# Reading an antibody interface with an XRE regulator

The target is a bacterial XRE family transcriptional regulator, possibly one domain of it: MHLQSGETLRALMKQRGFSMARMGRYAGVSQSFIHRLCTGEKRSCKPRTAEHIAEALDVPVSLLFVLKESPTRGRNVHGSSTRKGSAA

The starting binder is an antibody Fv: VH: QVQLQESGPGLVKPSETLSLTCTVSGGSISKYNWNWIRQPPGKGLEWIGYIFLKDDRDYNPSLKSRVSISTDTSKNQFSLKLSSVTAADTAVYYCVRASEFEVEDDDVDDVDTLDIWGQGTMVTVSS VL: DIQLTQSPSFLSASVGDRVTITCRASQGVYYGLAWYQQKPGKAPNLLIYAASNLHSGVPSRFSGSGSGTEFTLTISSLQPEDFATYYCQQNGFETITFGQGTKLEIK

Folding the sequences together gives this model.
């Protein structure tokens, strides 16, 4: 799924009283992941994540996300590191 | 290595404010999710709240009216204040880092996990 | 919010035994569940994250499984250092919560 606007996401989160960590807990992802979506540093997420974010904000998924052609999963899959900051 | 060390008074009088500081070494407080968790003697673990960046924070609803968590980036510290304490607030207090972990499931984006714990400090609320 | 109930609360076992601890959530835990080991006087240590992912440095005799509302921690062959209290934990919608704990001691 492709996020249409990180600014819209952040604005809806503020309006609904969601912190980044609270949204991360609801959607089952890290708060840093939510932060990167809000800033535009990350523009894609798994369909499950998009569904949970839209559910938390009580909006249709299509308001925030569009179905993305998946040119590569590698930017968002496991690497050799098991956590942020452990990659050499 | 990243290490967390709790500090503060071990004894606090009822109705006063419990104040603890966590000093982070080997890493920057400007990253990660920083938590306070407590454990009353002989009992289980209770999450108090977190802070992410300097102003993204949330607290356990049962404690929210009495809790304040803040950061001091110049000292690489974050702190807990818990007001109007009673004997029920007697516990070991832990500061805990949550880190982002990659999950091996192709359908799951990265998750936060409480991975680095301080050694804990006992705080007793007594006259 | 989500409540976690562990069973059993207390377990007596021998070195070499296979042990299973269950954690039940009052609602579905979609993004997974973590398991911690705590020895007396020490902070908890992470064992398992996202229900089944083994944390770095944790012995392979530990494993986690489950989804939805029911999760298990299994120790395939108990070692002397495994006698401790075990907690499940979830990143819930409003709070982070822990199970009440399972104390595992030597028979």
């Amino acid at each position: 799924m492709h996020l249409q606007s990180g600014e819209t996401l952040r604005a809806l989160m503020k309006q609904r009283g969601f912190s980044m960590a609270r949204m991360g807990r609801y959607a089952g992802v890290s708060q840093s992941f939510i932060h990167r979506l809000c800033t535009g540093e990350k523009r894609s997420c798994k369909p499950r994540t998009a569904e949970h974010i839209a559910e938390a904000l009580d909006v249709p998924v299509s308001l925030l996300f569009v179905l993305k052609e998946s040119p590569t999963r590698g930017r968002n899959v496991h690497g050799s590191s098991t956590r942020k900051g452990s990659a050499a | 290595q990243v290490q967390l060390q709790e500090s503060g008074p071990g004894l606090v009088k009822p109705s006063e404010t419990l104040s603890l500081t966590c000093t982070v070494s080997g890493g920057s407080i400007s990253k990660y999710n920083w938590n306070w968790i407590r454990q009353p003697p002989g009992k289980g673990l209770e999450w108090i709240g977190y802070i992410f960046l300097k102003d993204d924070r949330d607290y356990n609803p049962s404690l929210k009216s009495r809790v304040s968590i803040s950061t001091d980036t110049s000292k690489n510290q974050f702190s807990l204040k818990l007001s109007s304490v009673t004997a029920a607030d007697t516990a070991v207090y832990y500061c805990v880092r949550a880190s982002e972990f990659e999950v091996e499931d192709d359908d799951v984006d990265d998750v936060d996990t409480l991975d680095i714990w301080g050694q804990g400090t006992m705080v007793t609320v007594s006259s | 919010d989500i409540q976690l109930t562990q069973s059993p609360s207390f377990l007596s076992a021998s070195v070499g035994d296979r042990v299973t601890i269950t954690c039940r959530a009052s609602q579905g835990v979609y993004y997974g569940l973590a398991w911690y080991q705590q020895k007396p006087g020490k902070a908890p240590n992470l064992l398992i994250y996202a229900a089944s992912n083994l944390h770095s440095g944790v012995p392979s005799r530990f494993s986690g499984s489950g989804s939805g509302t029911e999760f298990t921690l299994t120790i395939s062959s108990l070692q002397p250092e495994d006698f401790a209290t075990y907690y499940c934990q979830q990143n819930g919608f409003e709070t982070i919560t822990f199970g009440q704990g399972t104390k595992l001691e030597i028979k």

The site centres on the target's helices and loops from Ser19 to His52, where Arg25, Arg36 and Lys46 supply positive charge and Met20, Tyr26 and Phe33 offer packing surfaces. Binder residues are labelled heavy or light and numbered sequentially along each chain.

All structures and binding outcomes here are computed, not measured. Each step mutates the reference, the best design so far.

## Step 1

If we change light tyrosine 30 and phenylalanine 93 to serine, does binding suffer?

Prediction: No, it holds about steady.

Light Ser30 gives up target His52, but light Ser93 still meets target Tyr26, and light Tyr31 gains target Arg48, perhaps compensating. The reference stays.

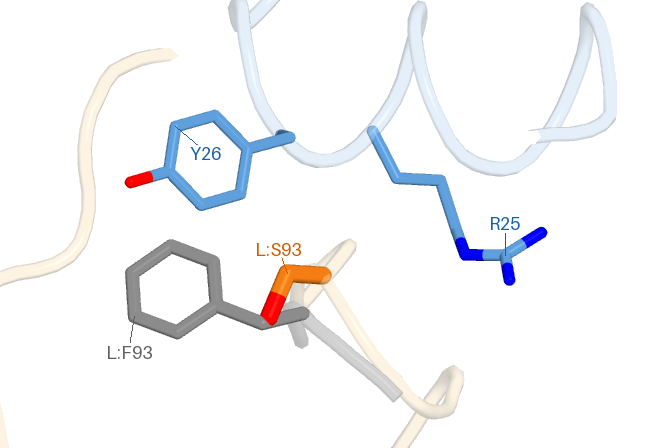
Light phenylalanine 93 to serine beside target Arg25 and Tyr26, with the old side chain gray, the new orange and the target blue. Here and below, any dashes link polar atoms that lie close in one sampled model; the text follows the consensus of the predictions, so the two can differ.

## Step 2

Do heavy glutamate 104 to threonine and light asparagine 91 to glutamine leave affinity intact?

Prediction: Yes, essentially intact.

Neither residue at heavy 104 holds the target steadily, and the longer amide at light 91 still rests against target Arg25, although the pose shifts. Neither mutation is kept.

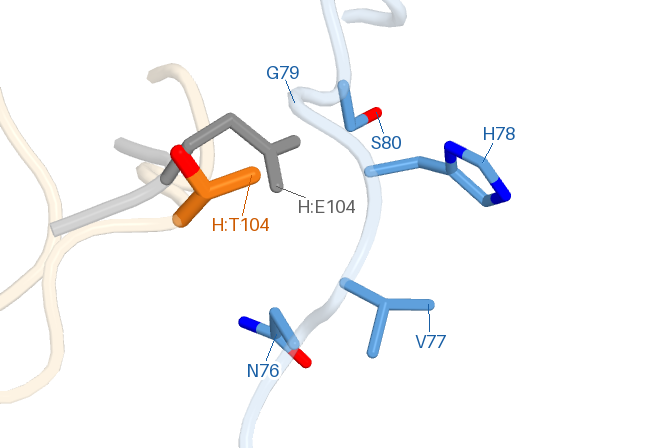
Heavy glutamate 104 to threonine, with target Asn76 through Ser80.

## Step 3

Do heavy valine 108 to aspartate and light tyrosine 30 to tryptophan make a better binder?

Prediction: Yes, they do.

Heavy Val108 only grazes the target. In a shifted pose, the aspartate forms a salt bridge with target Lys42, packs against Phe33 and Lys46, and hydrogen-bonds to the Lys46 backbone. Light Trp30 retains target His52. Added charge complementarity plausibly helps, though neither mutation is tested alone. Both enter the reference.

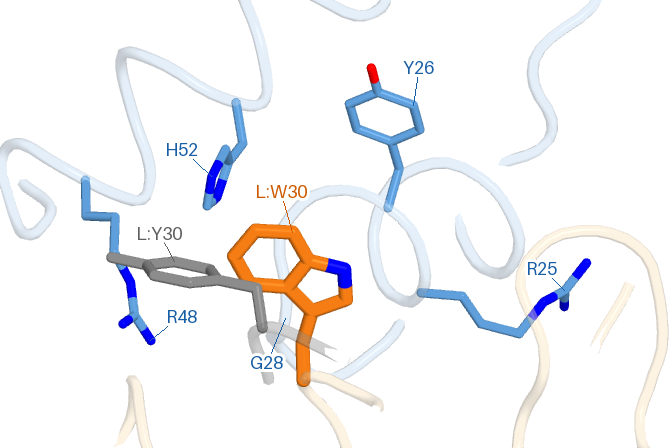
Light tyrosine 30 to tryptophan near target Gly28, Arg48 and His52.

## Step 4

If we change heavy aspartate 107 to methionine and light tryptophan 30 to asparagine, does binding suffer?

Prediction: Yes, it suffers.

Heavy Asp107 pairs with target Arg36 and Lys42, salt bridges methionine cannot make, and light Asn30 offers target His52 less surface. No reliable pose emerges, so these explanations are inferences. The reference stands.

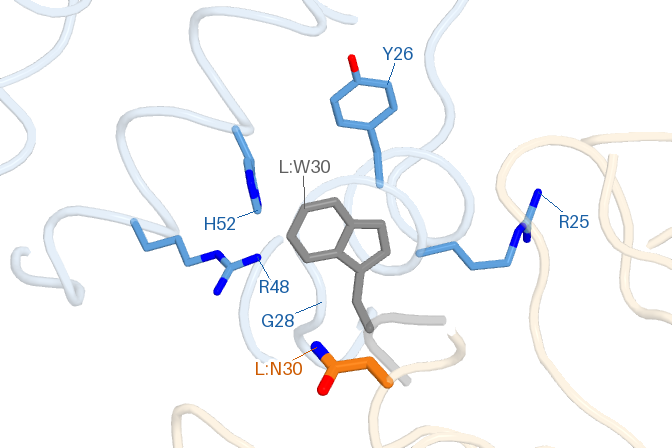
Light tryptophan 30 to asparagine near target Gly28 and His52.

## Step 5

Do heavy phenylalanine 52 to glutamate and aspartate 56 to glutamine leave affinity intact?

Prediction: No, it drops sharply.

Heavy Phe52 lies against target Met20, Gln31 and His35, while heavy Asp56 hydrogen-bonds to the Met20 backbone. The variant cannot be placed confidently, but it probably sacrifices both ring packing and a short polar fit. We keep neither.

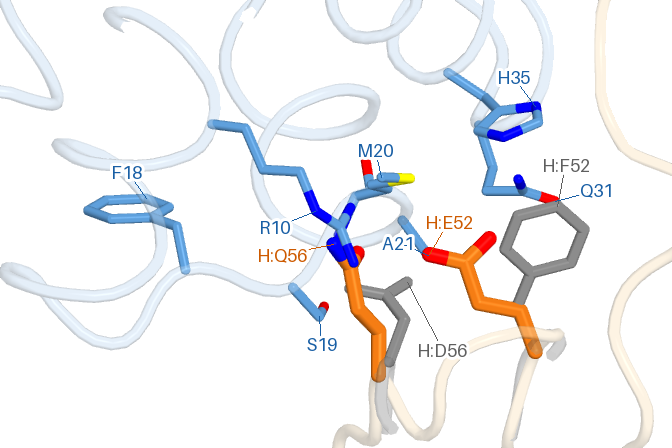
Heavy phenylalanine 52 to glutamate and aspartate 56 to glutamine, overlaid on the reference pose near target Met20 and His35.

## Step 6

Do heavy tyrosine 50 to asparagine and aspartate 58 to tyrosine make a better binder?

Prediction: No, a worse one.

Heavy Tyr50 hydrogen-bonds to target Ser19 and Ala21, and heavy Asp58 pairs with target Arg22 and Arg25. Asparagine may fall short, and tyrosine lacks the charge, though the new pose is uncertain. Both are discarded.

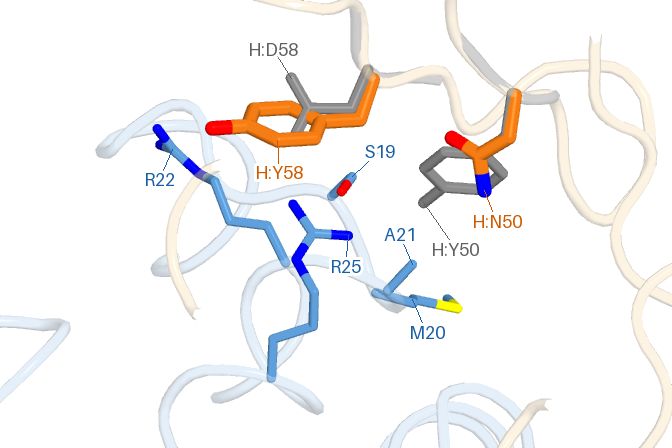
Heavy tyrosine 50 to asparagine and aspartate 58 to tyrosine, overlaid on the reference pose near target Ser19 and Arg25.

## Step 7

If we change heavy aspartate 106 to threonine and light threonine 95 to glutamate, does binding suffer?

Prediction: No, it stays about level.

Before and after, heavy 106 merely brushes target Lys46, as light 95 does target Arg25. Being near an opposite charge apparently counts for little here. The reference stays.

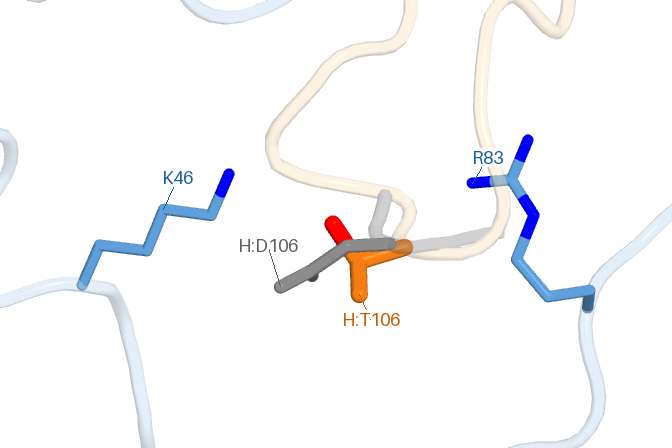
Heavy aspartate 106 to threonine near target Lys46 and Arg83, with the reference overlaid on the new pose.

## Step 8

Do heavy asparagine 33 to tyrosine and aspartate 107 to serine leave affinity intact?

Prediction: No, it falls steeply.

Heavy Asn33 sits lightly against target Ala21 and Gln31, where a ring may not fit. Heavy Ser107 cannot replace the salt bridges to target Arg36 and Lys42. Without a trustworthy pose, either explanation is tentative. Neither mutation stays.

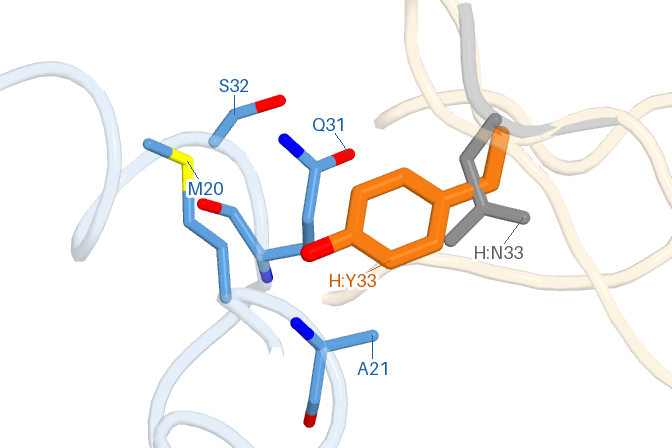
Heavy asparagine 33 to tyrosine, overlaid on the reference pose near target Ala21 and Gln31.

## Step 9

Do heavy phenylalanine 52 to leucine and aspartate 56 to methionine make a better binder?

Prediction: No, a far worse one.

The pose is again unresolved. Both polar and hydrophobic replacements have now fared badly, suggesting that the patch around target Met20 needs the flat ring, the backbone-binding aspartate, or both. The reference stands.

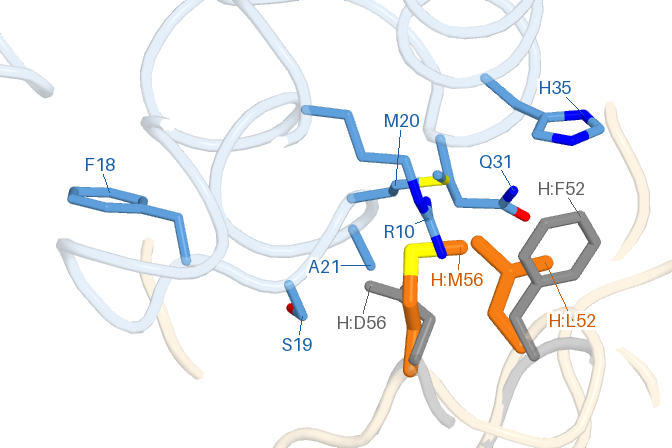
Heavy phenylalanine 52 to leucine and aspartate 56 to methionine, overlaid on the reference pose near target Met20 and His35.

## Step 10

If we change heavy aspartate 106 to proline and valine 111 to histidine, does binding suffer?

Prediction: Yes, it does.

Heavy 106 trades a glancing contact with target Lys46 for a backbone hydrogen bond to Lys42, while heavy 111 stays peripheral. But the pose shifts, costing heavy Glu100 and Asp107 their packing against target Ser30 and Phe33, respectively. Those losses may outweigh the gains. We keep neither.

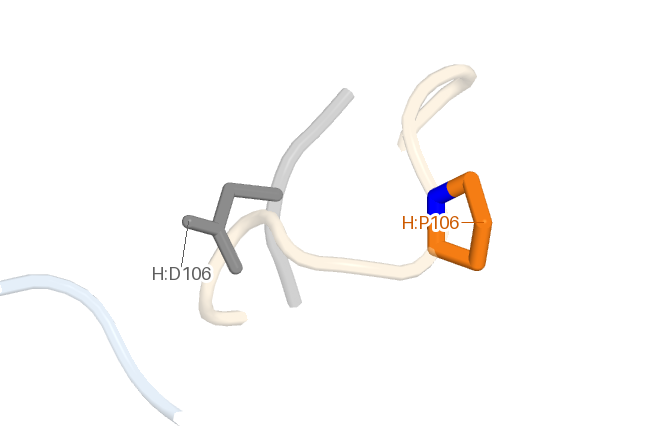
Heavy aspartate 106 to proline, with the reference overlaid on the new pose and no target residue close enough to draw.

## Step 11

Do heavy asparagine 33 to tyrosine and light phenylalanine 93 to aspartate leave affinity intact?

Prediction: No, it drops greatly.

Heavy Tyr33 may again crowd target Gln31, while light Asp93 puts charge where a ring meets target Tyr26. No dependable pose distinguishes these possibilities. Both are discarded.

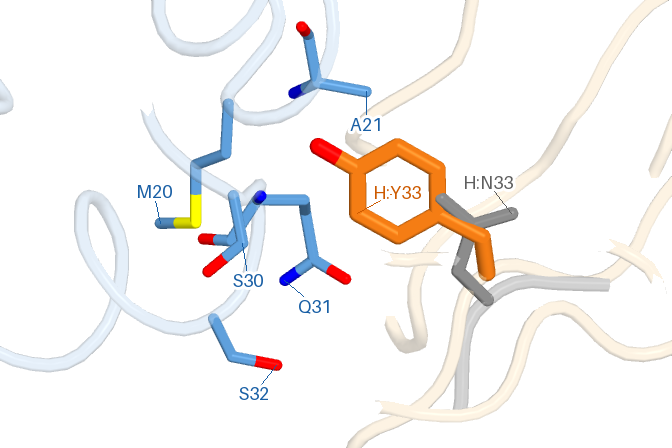
Heavy asparagine 33 to tyrosine, overlaid on the reference pose near target Ala21, Ser30 and Gln31.

## Step 12

Do heavy asparagine 33 to lysine and glutamate 100 to aspartate make a better binder?

Prediction: No, a much worse one.

Heavy Glu100 hydrogen-bonds to target Ser30 and pairs with Arg36. Aspartate may lack the reach, and lysine brings positive charge toward a basic site, though the new geometry is uncertain. The reference stays.

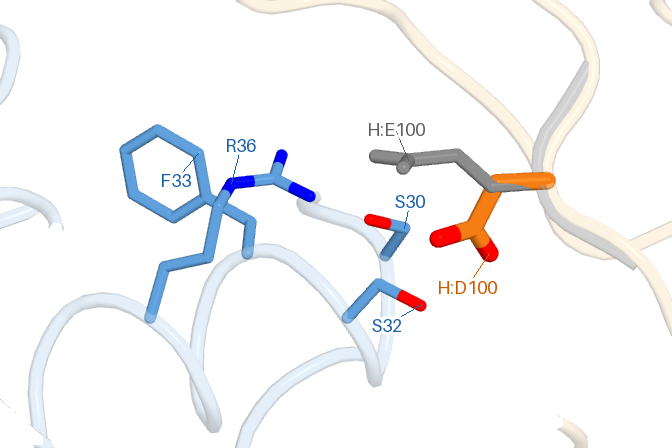
Heavy glutamate 100 to aspartate, overlaid on the reference pose near target Ser30 and Arg36.

## Step 13

If we change light asparagine 91 to phenylalanine and glycine 92 to arginine, does binding suffer?

Prediction: No, it actually improves greatly.

Light Phe91 keeps the contact with target Arg25, now offering an aromatic face, which generally suits arginine. Light Arg92 loses glycine's backbone hydrogen bond to that residue, but light Glu94 gains one. Better packing or a reshaped loop could explain the gain. Both mutations join the reference.

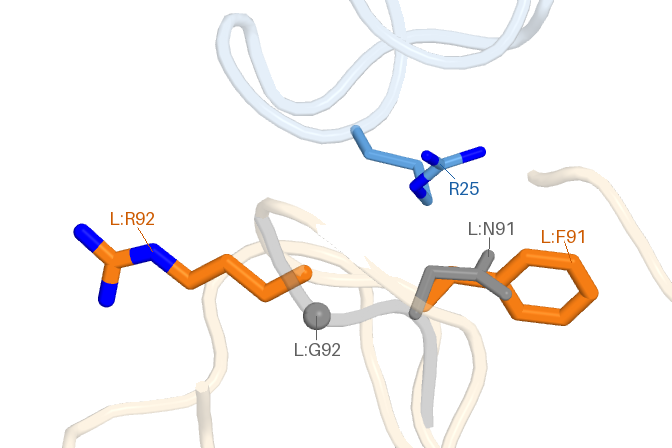
Light asparagine 91 to phenylalanine and glycine 92 to arginine beside target Arg25, with the previous reference overlaid on the new pose.

## Step 14

Do heavy arginine 57 to leucine and light glutamate 94 to aspartate leave affinity unchanged?

Prediction: No, it actually increases.

Heavy 57 still only skims target Ser19. Light Asp94 preserves the salt bridge to target Arg22 and hydrogen bonds to Arg25 and Tyr26, while light Phe93 gains a backbone-to-backbone bond with target Arg25. A shorter acid may draw the loop closer, and shedding positive charge may help. Both carry forward.

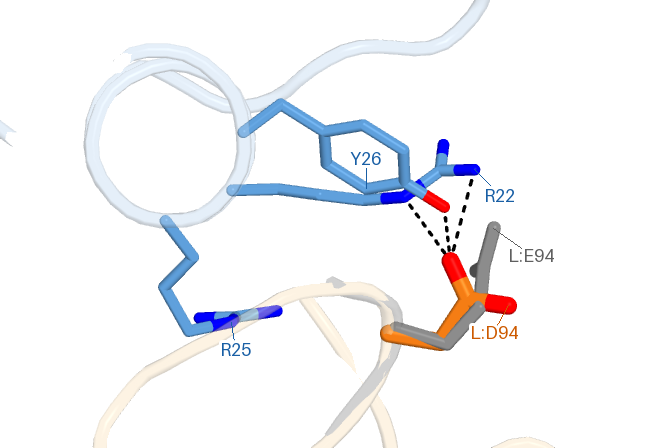
Light glutamate 94 to aspartate beside target Arg22, Arg25 and Tyr26.

## Step 15

Do heavy aspartate 110 to serine and light phenylalanine 93 to serine make a better binder?

Prediction: No, a far worse one.

Heavy Ser110 gains hydrogen bonds to target Ser30 but removes a negative charge. Light Ser93 loses the bonds to target Arg25 and packing against Tyr26. That serine is tolerated in step 1, so the background or the partner mutation presumably matters. Neither stays.

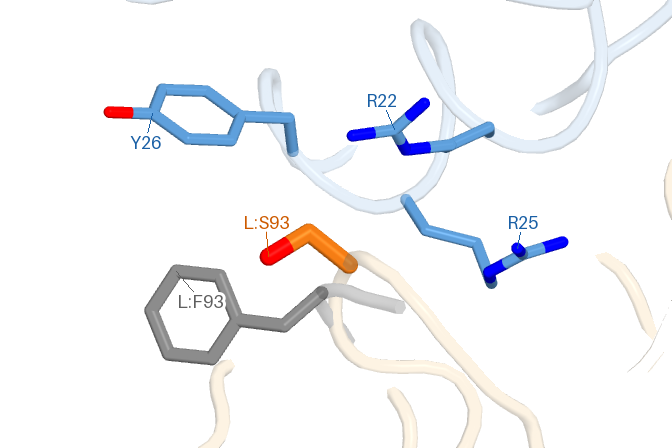
Light phenylalanine 93 to serine beside target Arg22, Arg25 and Tyr26.

## Step 16

If we change heavy phenylalanine 101 and light isoleucine 96 to leucine, does binding suffer?

Prediction: Yes, severely.

Heavy 101 has no lasting target contact either way, and light Leu96 packs more fully against target Arg25. These contacts do not explain the drop, although heavy Asn33 and Tyr50 lose contacts with target Gln31, suggesting an indirect effect. The reference stands.

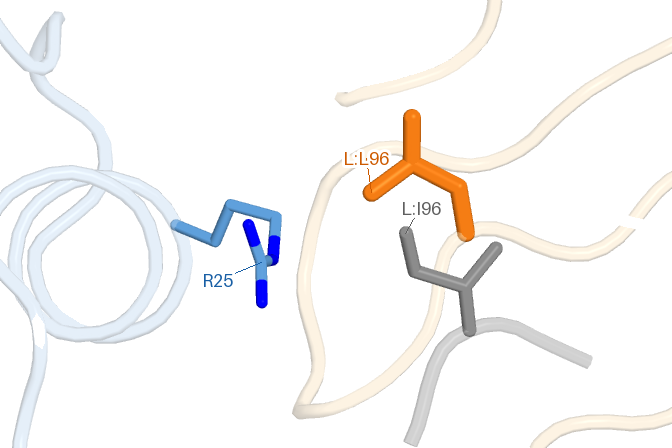
Light isoleucine 96 to leucine beside target Arg25.

## Step 17

Do heavy aspartate 110 to serine and light isoleucine 96 to leucine leave affinity intact?

Prediction: No, it falls sharply.

The new residues again strengthen slight contacts with target Ser30 and Arg25. Elsewhere, heavy Asp107 leaves target Phe33, and light Trp30 and Phe93 lose bonds to the target's Arg25 backbone. Local gains seem to disturb the wider fit. We keep neither.

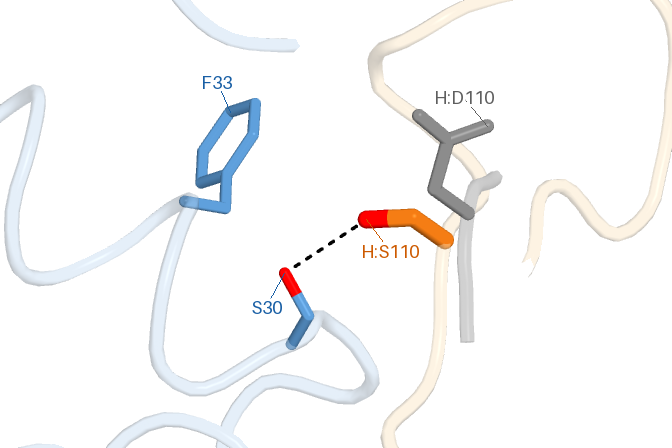
Heavy aspartate 110 to serine beside target Ser30 and Phe33.

## Step 18

Do heavy leucine 53 to phenylalanine and light aspartate 94 to isoleucine make a better binder?

Prediction: No, a much worse one.

Heavy 53 makes no stable target contact in either form. Light Ile94 keeps its backbone bond to target Arg25 but forfeits the Arg22 salt bridge and Tyr26 hydrogen bond, a plausible cost. The pose also shifts, separating light Phe91 from target Arg25. Both are discarded.

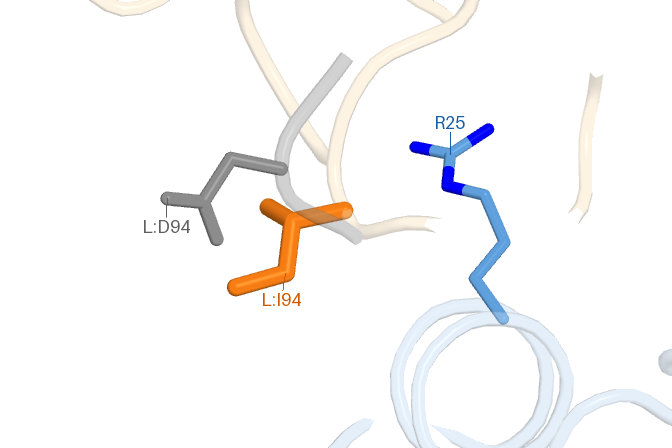
Light aspartate 94 to isoleucine beside target Arg25, with the reference overlaid on the new pose.

## What does this target want?

The best design combines steps 3, 13 and 14, has a confidently modelled interface, and is predicted to bind far better than the start: VH: QVQLQESGPGLVKPSETLSLTCTVSGGSISKYNWNWIRQPPGKGLEWIGYIFLKDDLDYNPSLKSRVSISTDTSKNQFSLKLSSVTAADTAVYYCVRASEFEVEDDDDDDVDTLDIWGQGTMVTVSS VL: DIQLTQSPSFLSASVGDRVTITCRASQGVWYGLAWYQQKPGKAPNLLIYAASNLHSGVPSRFSGSGSGTEFTLTISSLQPEDFATYYCQQFRFDTITFGQGTKLEIK

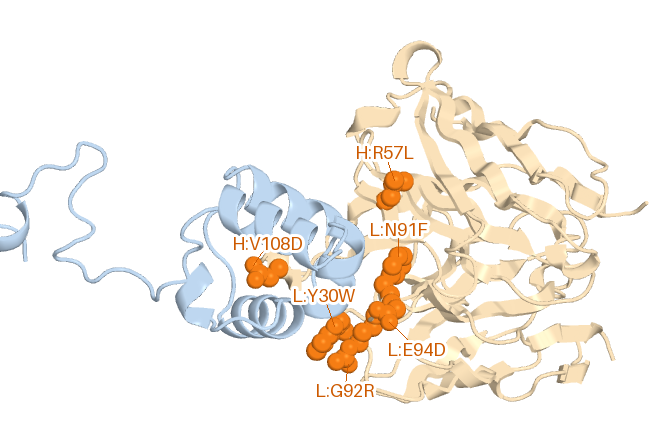
The final complex, with the target pale blue, the binder pale orange and side chains changed from the start as orange spheres.

The predictions favor acids placed to reach the target's basic residues: heavy Asp58 for Arg25, heavy Glu100 for Arg36, heavy Asp106 through Asp109 around Arg36, Lys42 and Lys46, and light Asp94 for Arg22.

They also favor aromatic packing: heavy Tyr50 and Phe52 around target Met20, Ala21 and Gln31, supported by heavy Asp56, and light Trp30, Phe91 and Phe93 against target His52, Arg25 and Tyr26, respectively.

They disfavor large residues at heavy 33, removing engaged acids, and the tested pairs involving heavy Phe101, heavy Asp110 or light Ile96, even when new contacts appear. Because every step pairs two mutations, each single-position preference remains an inference.